# Side-chain replacements in a minibinder against a Streptomyces DUF397 protein

The binder covers a patch of loops and short strands on a DUF397 domain-containing protein from Streptomyces. This surface mixes exposed aromatic and aliphatic side chains with polar groups and charges of both signs. The binder, an 82-residue minibinder, meets it with three helices and a loop. All structures and binding changes described here come from computation, and none has been measured.

Target sequence: MARLYLEKLKCVTTEGWSGFDEPRLIVQDRGTVWNGTVLGDRMFTVKYDCDFTGTIAVSLGELGASGGDGELGEQRITDTPGERSLRFRADGAEYRLLYAVE

Starting binder sequence: NEEEEEERAEEKIKKWSIEDIEKNIIKMENRIKELLDKLKNDKKLPKHLAYNKIEEIKFLMPMIAILKKVLKEKKKEEKKKQ

Modelled complex:
Amino acid sequence: MARLYLEKLKCVTTEGWSGFDEPRLIVQDRGTVWNGTVLGDRMFTVKYDCDFTGTIAVSLGELGASGGDGELGEQRITDTPGERSLRFRADGAEYRLLYAVE
Amino acid sequence: NEEEEEERAEEKIKKWSIEDIEKNIIKMENRIKELLDKLKNDKKLPKHLAYNKIEEIKFLMPMIAILKKVLKEKKKEEKKKQ
């Protein structure tokens, strides 16, 4: 049994051509645990934690997207203790999620 | 800080078309209504999501003001070119 802490999400860049981005963080079996609105670079505090066993999947997507279009991918976090980050990228957008495992 | 973020956002918005600015105003006003409805009516809303929605509203309100400011400026400029 390990505990995941989602600490910060940094928006490094967005497309921003004609509107705001609406990112959302999704945690396996917990649903959407955070969402926001951004235009340009911005740092968000994410105050979410949960217990897990083995690995846990975390996804970053677009709020309101159907069928997963606009998703910046899914990544698995292992139960190895420590502070790390995940990079989520899709054409024109990049986010970095700072997390900890205990 | 918030003032610097708003200035950077305004510079990006100035590059958008009038049509795109108008669409985003409507979208964000509707988003605020949706967020407020969730905050008032969703009895199962976890506290972390309620906090998250309050922070989104605090961001959206000044952004709508900026969108409207830039829209007014762009429409004034378009009239000068006629």

At the start, binder helix 1 lies along target L39 to D41, while the binder's W16 and helix 2 cover the loop around target F20. Helix 3 reaches F20 and target V33 to Y48. Each variant carries one replacement and is compared with the running best, initially the starting design.

## 1. A9→P

Replacing A9 in helix 1 with proline is predicted to be deleterious. Both side chains only graze target L39, but the salt bridge between binder R8 and target D41 disappears. Proline lacks a backbone NH and may distort the helix beside R8. The starting design remains the running best.

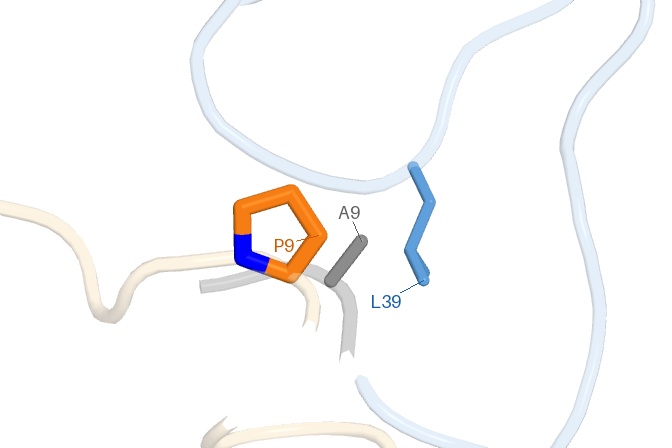
A9→P beside target L39, with the old side chain in gray, the new one in orange and target residues in blue. Each close-up shows one of several predicted models, with close polar atoms joined by dashes; the description keeps to bonds found in a majority of the models.

## 2. K12→L

Leucine in place of K12, also in helix 1, is predicted to boost binding greatly. The lysine rests against target L39 and G40, and the leucine against L39 alone, plausibly giving that hydrophobic residue a better-matched partner. Elsewhere, binder E5 meets target R42, binder R8 touches target D41, and binder E56 gains a hydrogen bond to the target T37 backbone. This variant becomes the running best.

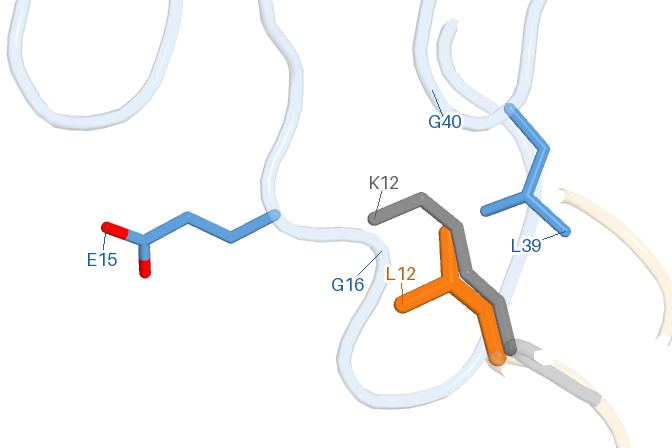
K12→L with target E15, G16, L39 and G40.

## 3. L60→Q

Predicted affinity rises when L60 in helix 3 becomes glutamine. The leucine simply leans on target T37, whereas the glutamine hydrogen-bonds to it, suggesting that this threonine favors a polar neighbor. Binder R31 also picks up a hydrogen bond to target N35. The running best now carries both L12 and Q60.

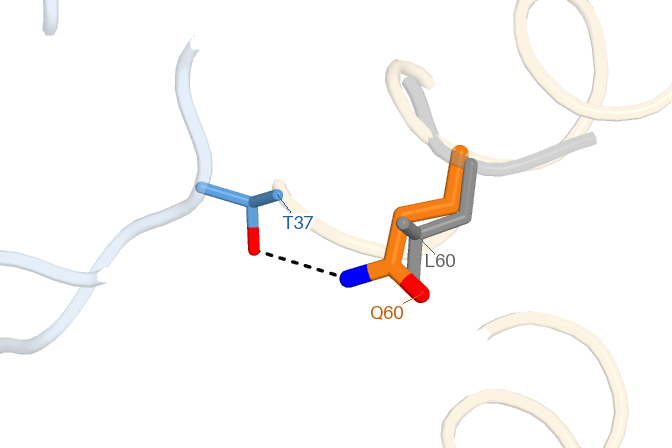
L60→Q next to target T37.

## 4. A9→S

Serine at binder position 9 brings a predicted loss. In the running best, A9 sits against target L39, which serine only brushes. Binder E5 loses its hold on target R42 and M43, and binder R31 its bond to target N35. Serine is more polar and less helix-favoring than alanine, and either property could matter. A9 stays.

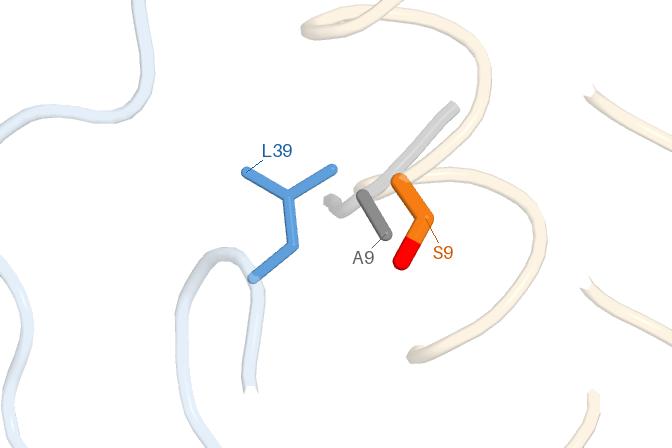
A9→S next to target L39.

## 5. E5→D

Shortening E5 in helix 1 to aspartate makes predicted binding much weaker. Despite lying near the like-charged target D41, the glutamate contacts target R42 and hydrogen-bonds to the M43 backbone. Aspartate keeps only a faint touch on R42, so reach probably matters. Binder W16 and Y51 also lose contacts, although R31 and Q60 gain some. E5 is retained.

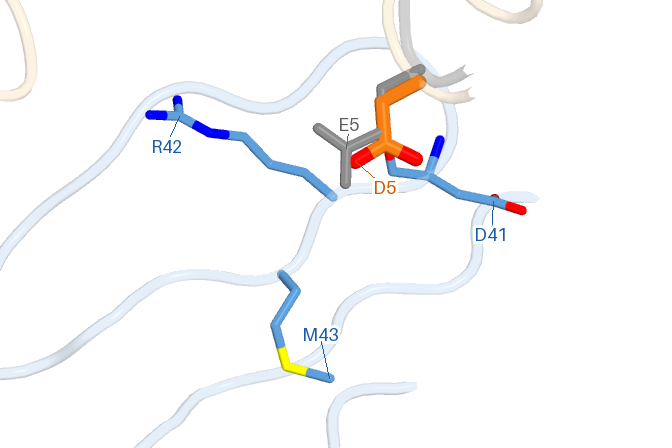
E5→D with target D41, R42 and M43.

## 6. R8→E

Reversing the charge of R8 in helix 1 is predicted to be strongly deleterious. In the running best, the arginine lies against target G40. The glutamate variant cannot be placed reliably on the target, so its contacts are unknown. Repulsion from nearby target E15 and D41 is one possible contribution. The replacement is dropped.

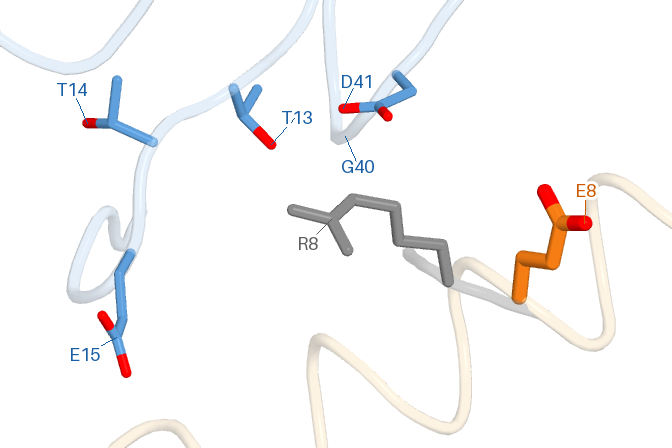
R8→E with target T13, T14, E15, G40 and D41.

## 7. R8→K

Predicted affinity falls sharply with lysine at binder position 8. Arginine's contact with target G40 gives way to no persistent contact at all. The salt bridge from binder K27 to target E22 also goes, as do contacts made by binder Y51 and L67. Positive charge alone appears insufficient, and arginine's long reach and flat guanidinium group may matter. R8 stays.

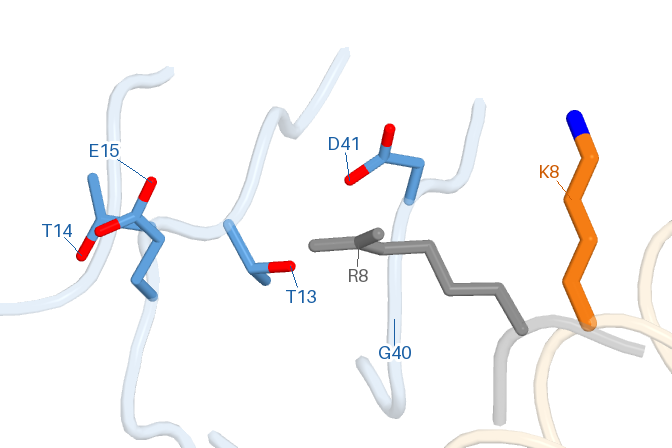
R8→K with target T13, T14, E15, G40 and D41.

## 8. E56→N

Asparagine in place of E56 in helix 3 gives a large predicted loss. The glutamate touches target G36, hydrogen-bonds to the backbone and side chain of T37, and forms a salt bridge with R42. Shorter and neutral, asparagine keeps only G36 and bonds to the target N35 backbone instead. Binder D20 and N24 gain contacts while E5 and L12 lose theirs. The glutamate's polar network seems hard to replace, and E56 is kept.

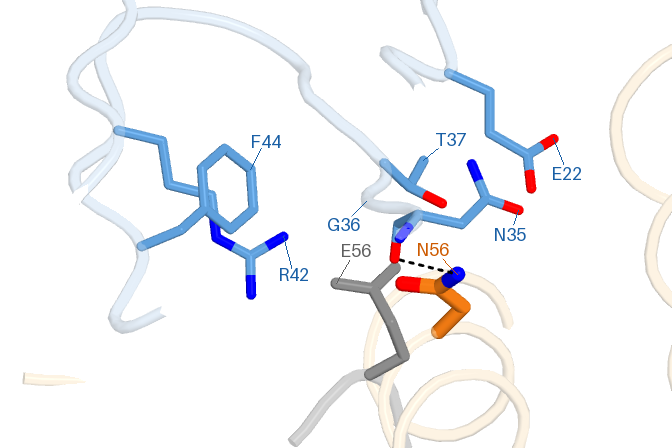
E56→N with target E22, N35, G36, T37, R42 and F44.

## 9. D20→R

Changing D20 in helix 2 to arginine is predicted to diminish binding substantially. Arginine preserves the aspartate's contact with target S18 and adds a hydrogen bond to the target W17 backbone. However, binder W16 loses its own bond to that backbone and its packing against W17 and S18, suggesting that arginine displaces a more valuable neighbor. The running best is unchanged.

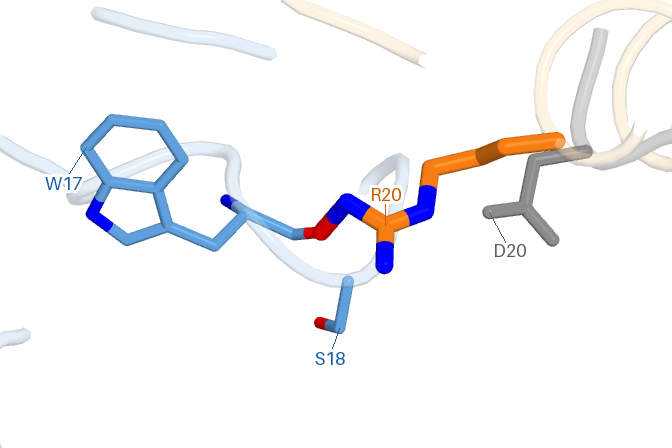
D20→R beside target W17 and S18.

## 10. R8→D

Aspartate at binder position 8 makes predicted binding far weaker. Whereas arginine reaches target G40, this variant yields no trustworthy bound arrangement. As with glutamate, an acid may be unwelcome near target E15 and D41, though the lysine result suggests that charge is only part of the explanation. R8 is retained.

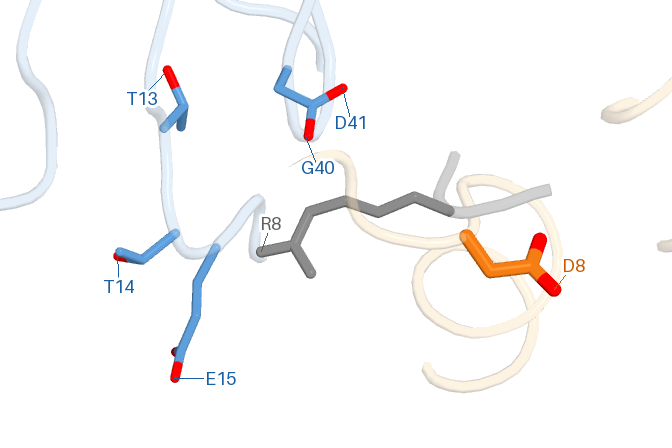
R8→D, overlaid on the earlier design's pose, with target T13, T14, E15, G40 and D41.

## 11. A9→R

A large predicted loss follows when binder A9 becomes arginine. The new residue keeps alanine's contact with target L39 and adds a bond to its backbone, but brings positive charge close to target R42. As with serine, binder E5 and R31 lose their hydrogen bonds. Together, the substitutions here suggest a preference for a small, nonpolar, helix-favoring residue. A9 remains.

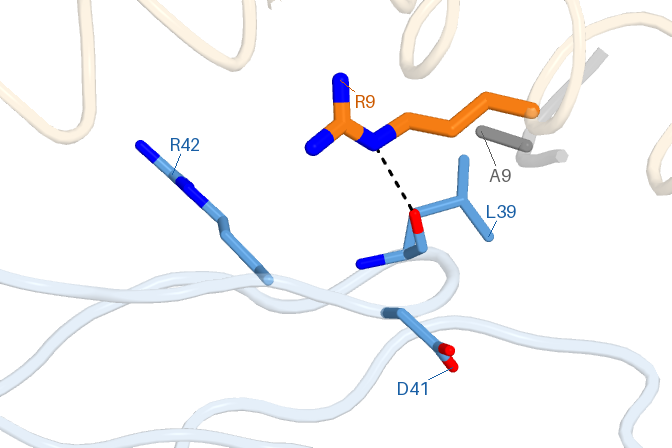
A9→R with target L39, D41 and R42.

## 12. R8→H

Histidine at binder position 8 is predicted to be highly deleterious. It touches target G40 just as arginine does, so the local contact does not explain the result. Target R42 trades its salt bridge with binder E56 for one with binder E5, and E56 loses its bond to the target T37 backbone. That rearrangement may be the cost. The variant is set aside.

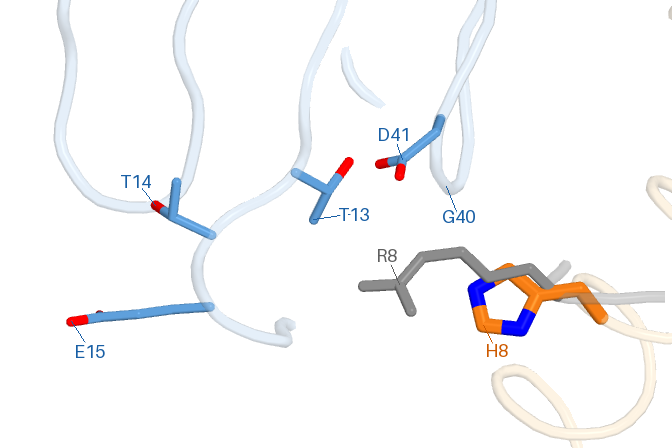
R8→H with target T13, T14, E15, G40 and D41.

## 13. Q60→A

Trimming Q60 in helix 3 to alanine causes predicted affinity to fall steeply. The hydrogen bond to target T37 vanishes, and alanine finds no lasting partner. Binder E5 and L12 lose contacts, while N24 and R31 gain others. With the earlier leucine, this suggests that the position needs both reach and a polar tip. Q60 is kept.

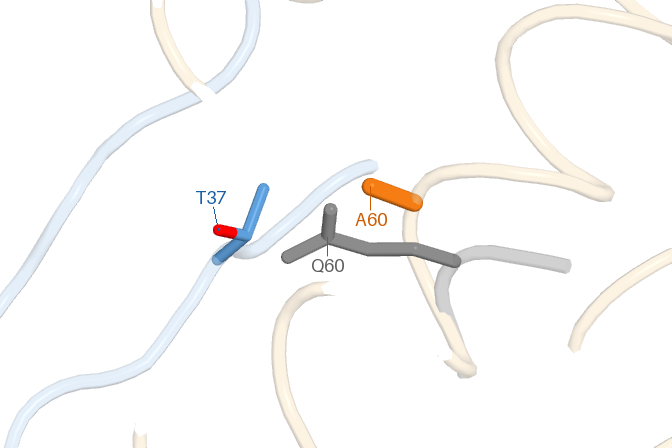
Q60→A next to target T37.

## 14. E56→L

Leucine at binder position 56 is predicted to diminish binding severely. The variant's placement is too uncertain for contacts to be assigned. A hydrocarbon side chain cannot reproduce the glutamate's hydrogen bonding to target T37 or its salt bridge with target R42, which probably accounts for the loss. E56 stays.

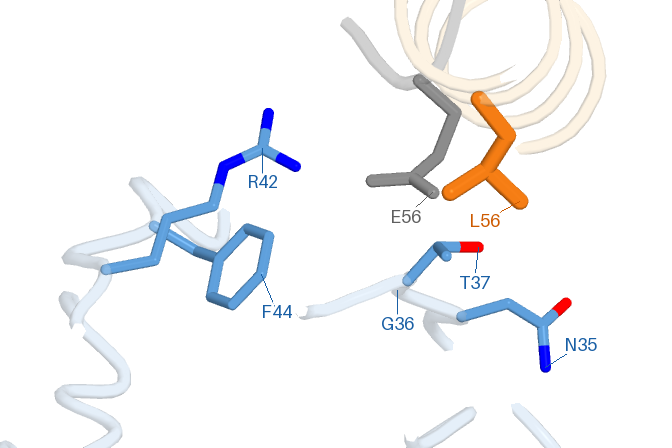
E56→L with target N35, G36, T37, R42 and F44.

## 15. K27→Q

Predicted binding is much weaker when K27 in helix 2 becomes glutamine. Lysine forms a salt bridge with target E22, which a neutral amide cannot do. That pairing may help position the binder, although no dependable model of this complex is available to check. K27 is retained.

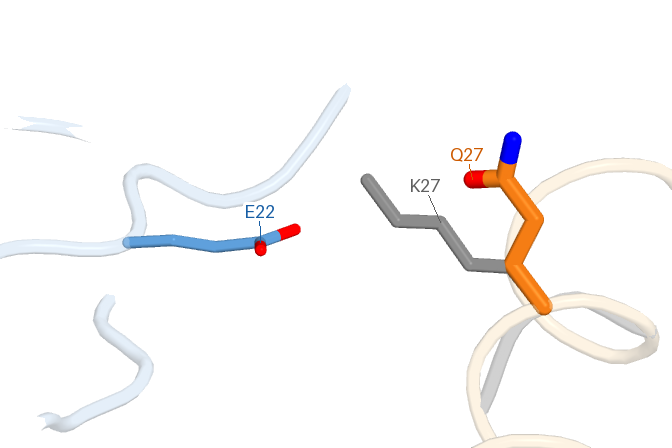
K27→Q, overlaid on the earlier design's pose, beside target E22.

## 16. E56→V

Valine at binder position 56 produces a major predicted loss. Its binding mode is unresolved, but a short, nonpolar side chain can offer none of the glutamate's polar bonds to target T37 and R42. Like asparagine and leucine, it lacks the carboxylate that this site appears to need. The running best stands.

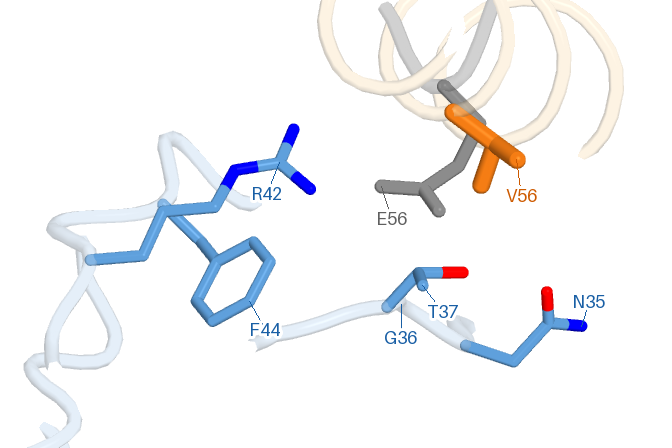
E56→V, overlaid on the earlier design's pose, with target N35, G36, T37, R42 and F44.

## What the predictions favor

The best design overall is variant 3, which combines K12→L and L60→Q. Its interface is modelled with confidence, and its predicted binding is far stronger than that of the starting design.

Final binder sequence: NEEEEEERAEELIKKWSIEDIEKNIIKMENRIKELLDKLKNDKKLPKHLAYNKIEEIKFQMPMIAILKKVLKEKKKEEKKKQ

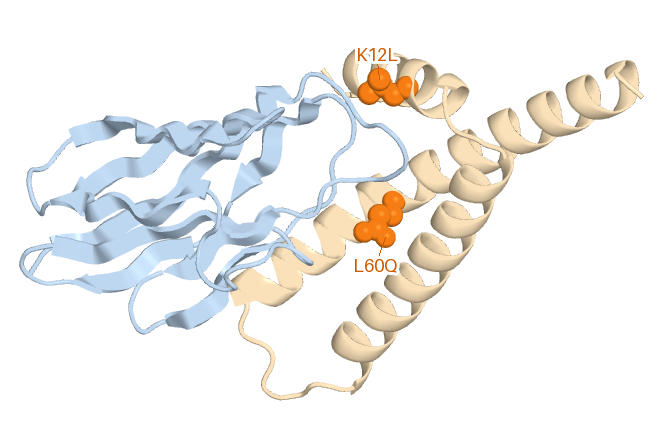
The final complex, with the target in pale blue, the binder in pale orange and the replaced side chains L12 and Q60 as orange spheres.

The predictions favor nonpolar cover for target L39, supplied by a small A9 alongside L12, I13 and W16 of the binder. Binder W16, M28, F59, M63 and L67 similarly surround target F20. Of these binder positions, only 9 and 12 are tested by replacement, so the importance of the others is inferred from structure.

Around target T37 and R42, the predictions favor long polar side chains on the binder: E56 for both, Q60 for T37, and E5 for R42 and the M43 backbone. They also favor binder K27 opposite target E22, and arginine specifically at binder position 8, beside target G40.

Changes to avoid in the binder include shortening E5 or Q60, removing the charge of E56 or K27, and putting proline, serine or arginine at position 9. Arginine at position 20 is also disfavored, apparently because it disturbs W16. A new hydrogen bond is no guarantee of a predicted gain when established contacts are lost around it.